Mutating a nanobody against a GIY-YIG domain-containing protein

The target is a GIY-YIG domain-containing protein from Strongyloidea.

Target sequence: MTMTIYEIECLACHAQYTGETGRPLSVRVNEHIASKKRESLITPLGKHRKEDHGGFDFKVKCTILAYETQTSARKALEAFWISKRNPRMNGRNEHLAITSDLMPFLSLCEL

Starting nanobody, numbered sequentially rather than by an antibody scheme: QVQLQESGGGLVQAGGSLRLSCAASGNTYDIDKMGWYRQAPGKEREFVAAIDSNGNTNYADSVKGRFTISRDNAKNTVYLQMNSLKPEDTAVYYCASDYLEYWGQGTQVTVSS

Folding the sequences together gives this model.
């Protein structure tokens, strides 16, 4: 399935990551898993593995949060979900951008 | 399929030492990384220390220099030597293995001031 906003959850500690992709979700999830296996410090799952689990690998669950074909609208939905879920594996800049860009509109959303 | 058995917990005064053990049994052929997590009352479970089959170690910042993890591969057993214990080290300590699918029952460590 393409054009998704998705959530990856660490099944060991339930930390979450929210992202978006225009590509097949399976391709994007496989990239996340590969970065986790190599313990990349610049990717959300690789960083989580190294910093929060001391290099222990962990299993994940992926959930589709929304579908949106328009790239700008999909990025806005991603920003909304990051604000709503406050996912621990998203970077500080992602949280800050959502807070400043979406605060006036959060009361209008019922998701 | 895999069982993890902790031992060595107890009550100790601040500044004291304890040594925890965790033995793995069952289908242990694929176990590479073993280690320890802890959970204090009202807090989330947190990483403490890990060691892989090659002897590479990782420690949480809060325990570096005080705790030492070691491993006996022939016995599938890991040890956590805890020195210079502080009241904030009080927790249930859990042994963990690869993918964090198998956990021990936990052993209580209580550090009195």
């Amino acid at each position: 399935m393409t054009m998704t906003i998705y959530e990856i959850e660490c099944l060991a500690c339930h930390a979450q990551y929210t992202g978006e992709t225009g590509r097949p979700l399976s391709v994007r999830v496989n990239e996340h898993i590969a970065s986790k296996k190599r313990e990349s410090l610049i990717t959300p799952l690789g960083k989580h593995r190294k910093e929060d689990h001391g290099g222990f690998d962990f299993k994940v669950k992926c959930t589709i949060l929304a579908y949106e074909t328009q790239t700008s609208a999909r990025k806005a939905l991603e920003a909304f979900w990051i604000s709503k879920r406050n996912p621990r594996m998203n970077g500080r800049n992602e949280h800050l951008a959502i807070t400043s860009d979406l605060m006036p509109f959060l009361s209008l959303c019922e998701l | 399929q895999v069982q993890l058995q902790e031992s060595g917990g107890g009550l100790v005064q601040a500044g004291g030492s304890l040594r925890l053990s965790c033995a793995a049994s069952g289908n242990t052929y694929d176990i590479d990384k073993m280690g320890w997590y802890r959970q204090a009352p009202g807090k989330e479970r947190e990483f403490v220390a890990a060691i892989d089959s090659n002897g590479n170690t990782n420690y949480a910042d809060s325990v570096k220099g005080r705790f030492t993890i070691s491993r006996d591969n022939a016995k599938n057993t890991v040890y956590l030597q805890m020195n210079s214990l502080k009241p904030e080290d009080t927790a249930v300590y859990y042994c963990a293995s690869d993918y964090l699918e198998y956990w021990g029952q936990g052993t209580q460590v209580t550090v009195s001031s």

Every structure and outcome here is a computed prediction, not a laboratory measurement.

Would a design with A to L at position 96 and E to D at position 101, both in CDR3, be predicted to bind more weakly or more strongly than the starting nanobody? More weakly, most likely. Binder A96 originally grazes target F56, and E101 forms a salt bridge with target K59. The mutant cannot be placed reliably, so the cause is unclear. The start remains the parent, the best design so far.

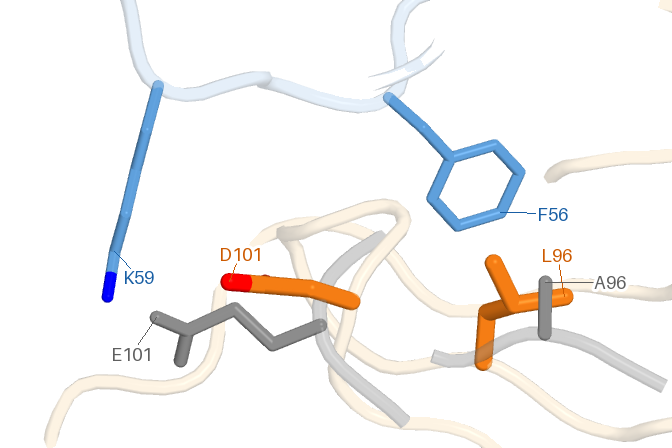
A to L at position 96 and E to D at position 101 near target F56 and K59, with old side chains gray, new ones orange and target residues blue. These views use one predicted model apiece and draw its polar contacts as dashes; the description keeps to bonds found in a majority of the models.

Does predicted binding get worse or better with Y to F at position 99? Better, most likely, and this becomes the parent. Without its hydroxyl, the CDR3 ring still rests against target D57 and F58, while a backbone hydrogen bond to D57 drops out. These contacts do not explain the gain.

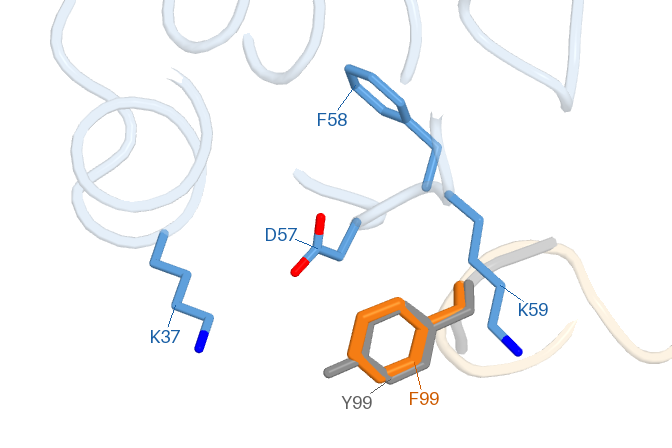
Y to F at position 99, with target K37, D57, F58 and K59.

Is E to F at position 101 expected to strengthen binding? No, it probably weakens it. The ring touches target K59 but cannot replace glutamate's salt bridge, and binder F99 loses contact with target F58. In this parent, nothing appears to offset those losses.

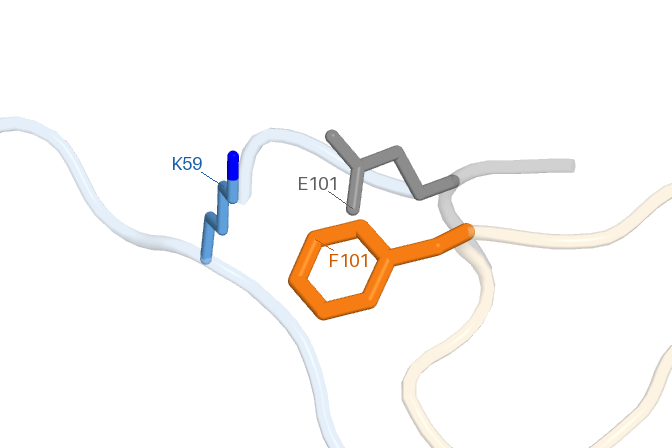
E to F at position 101, with target K59.

How do D to E at position 98 and L to G at position 100 affect complex formation? It is predicted to be favored, and both CDR3 mutations pass into the parent. Where D98 only brushes target F56, E98 forms a salt bridge with target R49, lies against F56 and D57, and hydrogen-bonds to the D57 backbone despite the nearby like charge.

G100 gives up leucine's contacts with target A12, H53 and F56, but framework Y37 now meets A12, and framework R45 hydrogen-bonds to the target backbone at L11 and A12. Binder K33 leaves target G55, and binder E44 loses its bridge to target R88. Glutamate's longer reach and the room left by glycine may both help, though neither is tested alone.

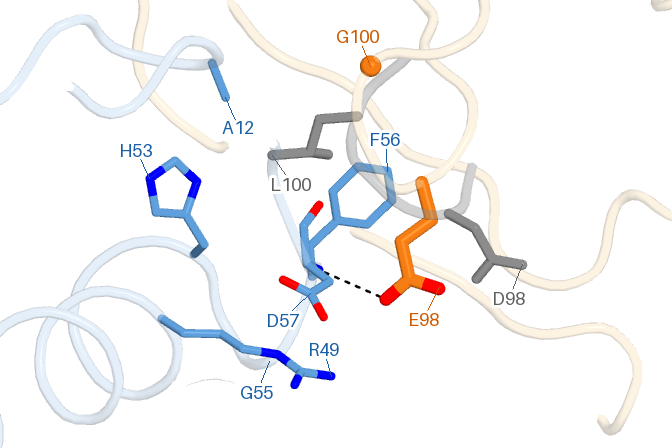
D to E at position 98 and L to G at position 100, with target A12, R49, H53, F56 and D57.

Would a design with K to I at position 33 and E to D at position 98 be expected to bind more weakly or more strongly than the parent? Far more weakly, most likely. In the parent, K33 in CDR1 touches target F56 and E98 pairs with target R49; the mutant has no dependable placement. Aspartate may fall short of R49, but isoleucine could share the blame.

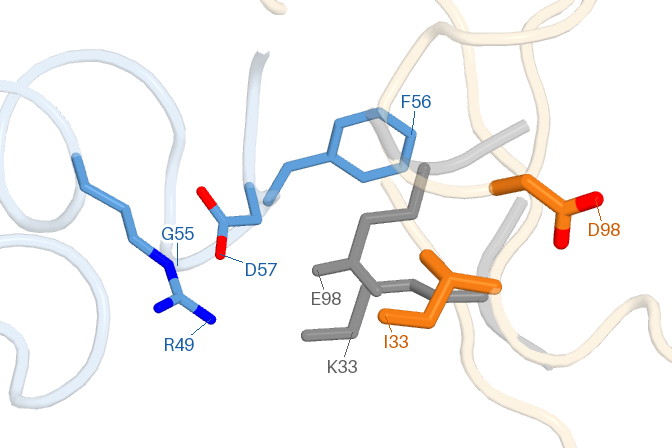
K to I at position 33 and E to D at position 98, overlaid on the parent's pose near target R49, F56 and D57.

Is modelled binding worse or better with N to Y at position 58, in CDR2? Worse, the prediction says. Tyrosine keeps contact with target G54 but loses asparagine's hydrogen bond to its backbone. A new bond from binder K33 to the target G55 backbone apparently does not compensate.

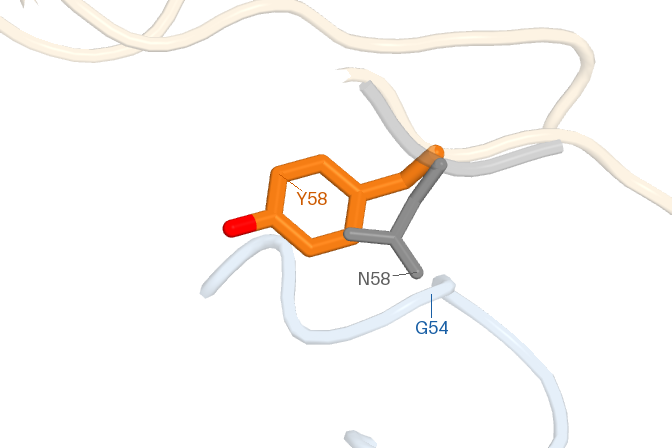
N to Y at position 58, with target G54.

Is S to G at position 97, in CDR3, predicted to strengthen binding? No, it probably weakens it greatly. Either residue only skims target F56. Binder E98 loses its hydrogen bond to target D57, while binder K33 and E101 gain contacts with target G55 and K59, respectively. Those shifts hardly explain so large a drop; glycine may leave the loop too flexible.

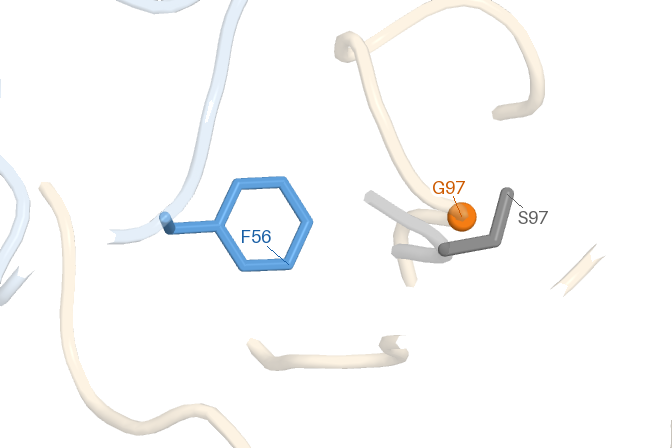
S to G at position 97, with target F56.

What does E to W at position 98 do to complex formation? It is predicted to be strongly disfavored, with no trustworthy bound arrangement. Bulky, uncharged tryptophan cannot reproduce the salt bridge to target R49 and may fit poorly beside F56 and D57.

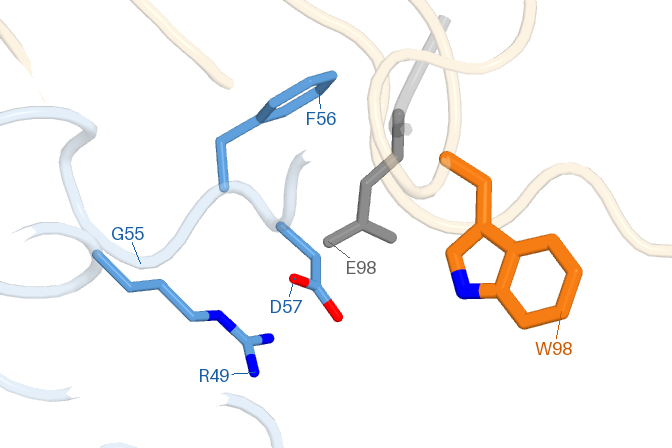
E to W at position 98, with target R49, G55, F56 and D57.

Would a design with D to E at position 52 and E to F at position 101 be predicted to bind more weakly or more strongly? More strongly, most likely, and this design becomes the parent. Binder position 52, in CDR2, makes no lasting contact either way. F101 trades the salt bridge with target K59 for a broader contact across D57, F58 and K59. Binder A96 settles against target F56, binder K33 bonds to the G55 backbone, and E98 no longer has target D57's charge close by. Binder F99 loses its contacts with D57.

The same phenylalanine fares worse in the earlier parent, where it reaches only K59. The intervening CDR3 mutations may let it sit differently, although a contribution from E52 cannot be excluded.

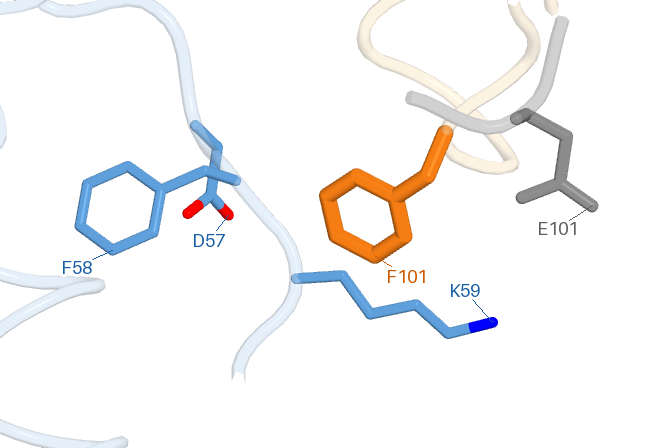
E to F at position 101, with target D57, F58 and K59.

Does computed binding get worse or better with G to E at position 35 and F to Y at position 101? Much worse, most likely, and the modelled placement becomes uncertain. G35 in CDR1 lies at the edge of target F56, where a charged side chain may not fit. Tyrosine adds a hydroxyl to the ring covering target D57 to K59. Either could be responsible.

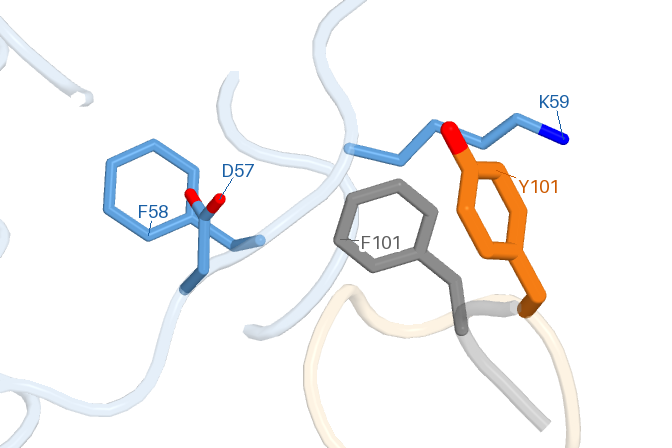
F to Y at position 101, overlaid on the parent's pose near target D57, F58 and K59.

Are G to D at position 35 and E to F at position 98 expected to strengthen binding? No, they probably weaken it severely. No reliable complex emerges, plausibly because the pair puts a charge near target F56 while removing the partner of target R49.

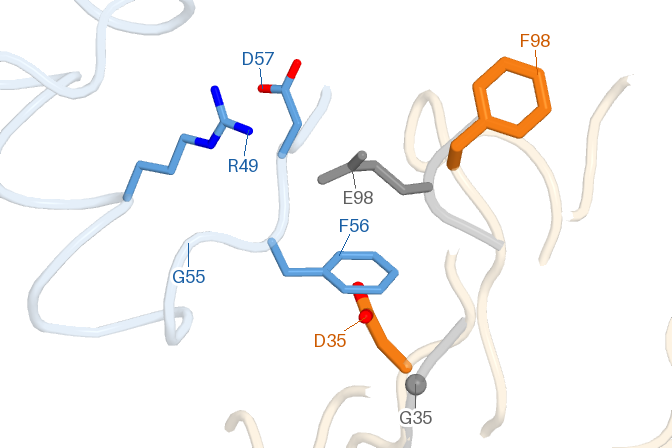
G to D at position 35 and E to F at position 98, overlaid on the parent's pose near target R49, F56 and D57.

How does F to L at position 101 affect complex formation? It is predicted to be heavily disfavored, and the new contacts cannot be trusted. Leucine is also hydrophobic, which suggests that the target surface from D57 to K59 suits a broad, flat ring in particular.

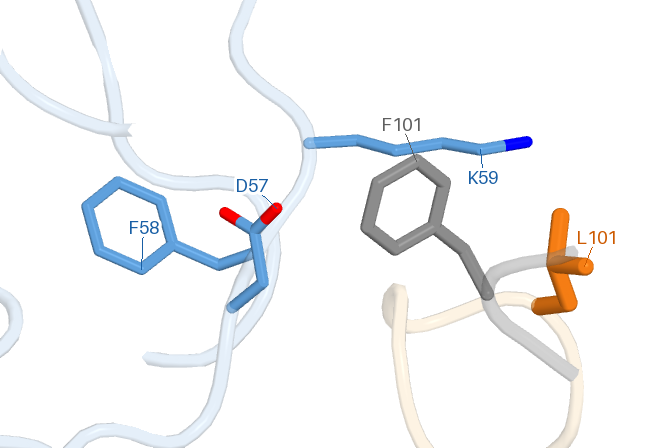
F to L at position 101, with target D57, F58 and K59.

Would a design with M to F at position 34 and A to V at position 96 be expected to bind more weakly or more strongly? Far more weakly, by prediction, with no settled orientation. In the parent, M34 in CDR1 grazes target F56 and A96 sits against it. Added bulk may crowd that ring or disturb the nanobody's core.

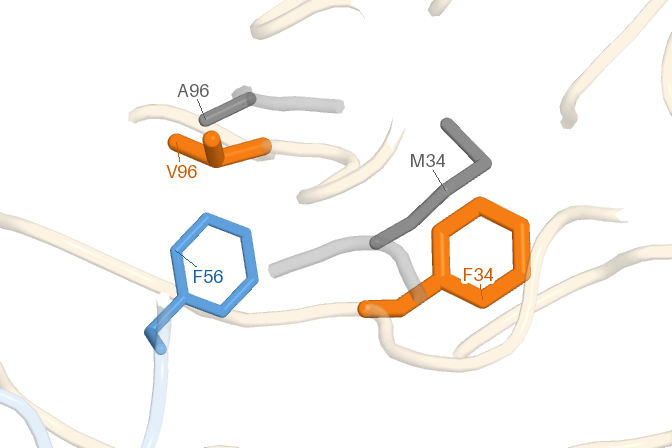
M to F at position 34 and A to V at position 96, with target F56.

Is predicted binding worse or better with N to D at position 58 and E to T at position 98? Much worse, most likely, without a credible bound geometry. In this parent N58 only brushes target G54, so losing E98's bridge to target R49 seems the likelier cause, though the mutations are not separated.

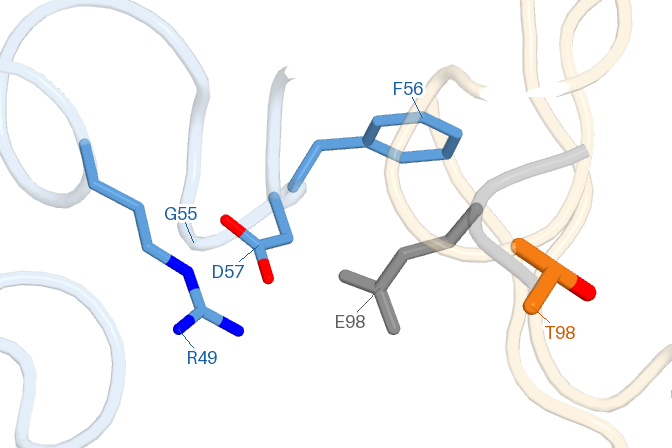
E to T at position 98, overlaid on the parent's pose near target R49, F56 and D57.

Is A to L at position 50, in CDR2, expected to strengthen binding? No, it probably weakens it sharply. Leucine touches target F56 as alanine does, but binder E98 loses target R49 and F56, and binder Y37 loses target A12. The larger side chain may wedge the surfaces apart.

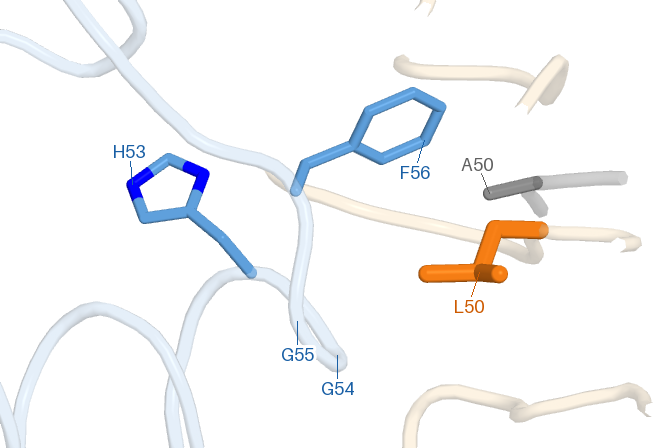
A to L at position 50, with target H53, G54, G55 and F56.

What does T to P at position 57 do to complex formation? It is predicted to leave it about the same, so the parent keeps threonine. Neither residue at this CDR2 position makes sustained contact with the target.

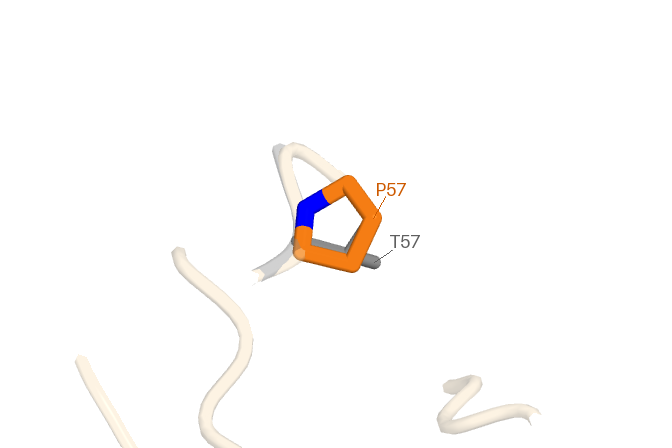
T to P at position 57, with no target residue near enough to draw.

Would a design with K to S at position 33 and S to R at position 97 be predicted to bind more weakly or more strongly? Far more weakly, most likely, with the placement left in doubt. Although close to the like charge of target R49, binder K33 bonds to the G55 backbone and leans on F56. Serine may be too short to do this, and arginine may distort CDR3, where S97 scarcely meets the target.

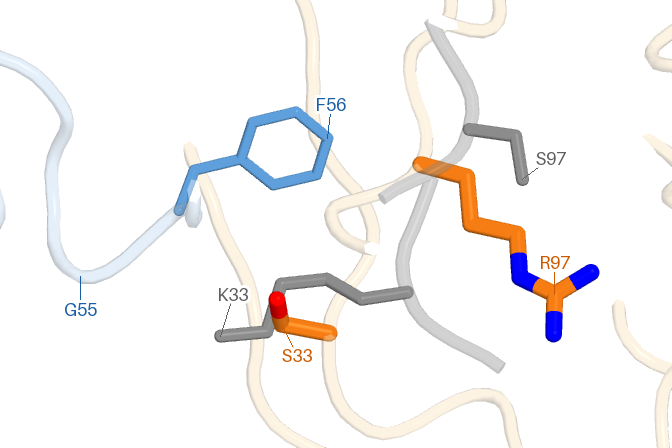
K to S at position 33 and S to R at position 97, with target G55 and F56.

Does predicted binding get worse or better with S to P at position 97 and F to Y at position 101? Much worse, most likely, and no convincing complex is modelled. Proline may bend the backbone near target F56, or the added hydroxyl may upset the ring's fit against target D57 to K59.

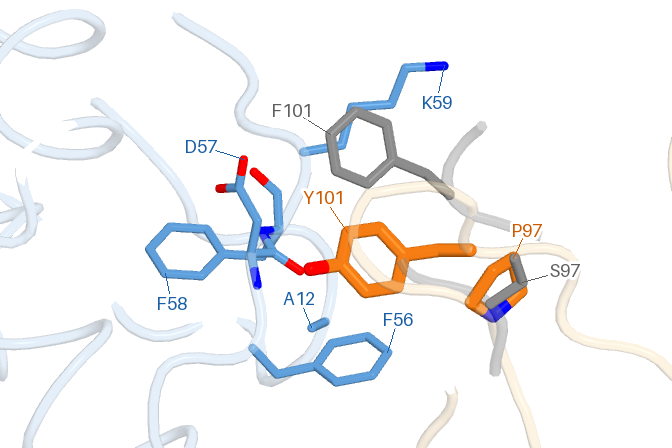
S to P at position 97 and F to Y at position 101, overlaid on the parent's pose near target A12 and F56 to K59.

Are G to Y at position 35 and S to T at position 97 expected to strengthen binding? No, they probably weaken it greatly. Both small parent residues only skim target F56, and their larger replacements may lack room, though the mutant's position is too uncertain to tell.

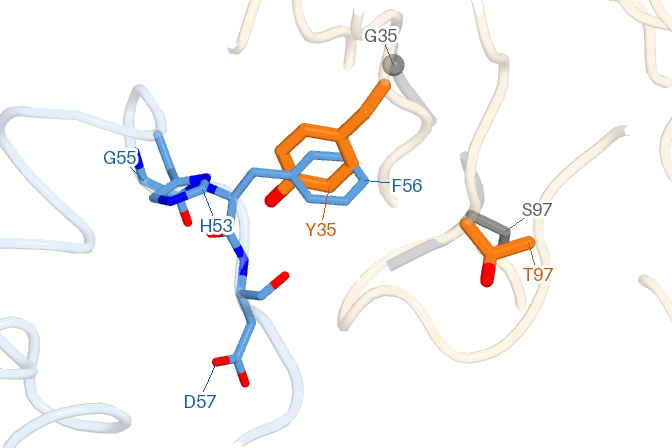
G to Y at position 35 and S to T at position 97, overlaid on the parent's pose near target H53, F56 and D57.

The best design overall combines D to E at positions 52 and 98, Y to F at position 99, L to G at position 100 and E to F at position 101. It is predicted to bind far better than the start, with a confidently modelled interface.

Final nanobody: QVQLQESGGGLVQAGGSLRLSCAASGNTYDIDKMGWYRQAPGKEREFVAAIESNGNTNYADSVKGRFTISRDNAKNTVYLQMNSLKPEDTAVYYCASEFGFYWGQGTQVTVSS

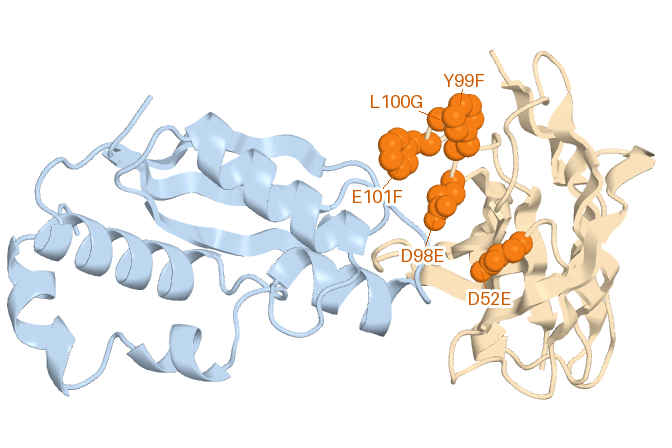
The final complex, with the target pale blue, the binder pale orange and side chains that differ from the start as orange spheres.

What does this target want from a binder? The predictions favor a snug pocket around target F56, built from binder K33, aromatic Y37 and F47, and small A50 and A96. In CDR3, they favor glutamate at 98 to reach target R49, alongside phenylalanine at 99 and glycine at 100. In that setting, phenylalanine at 101 covers target D57 to K59. The framework adds hydrogen bonds, from Y37 to target H53 and from R45 to the target backbone at L11 and A12.

The predictions also favor keeping binder N58 and S97, and avoiding leucine at 50 or 101 and replacements for E98. Extra bulk at 34, 35 or 96, charge at 35 and loss of K33 look unfavorable too, though that evidence comes only from paired mutations.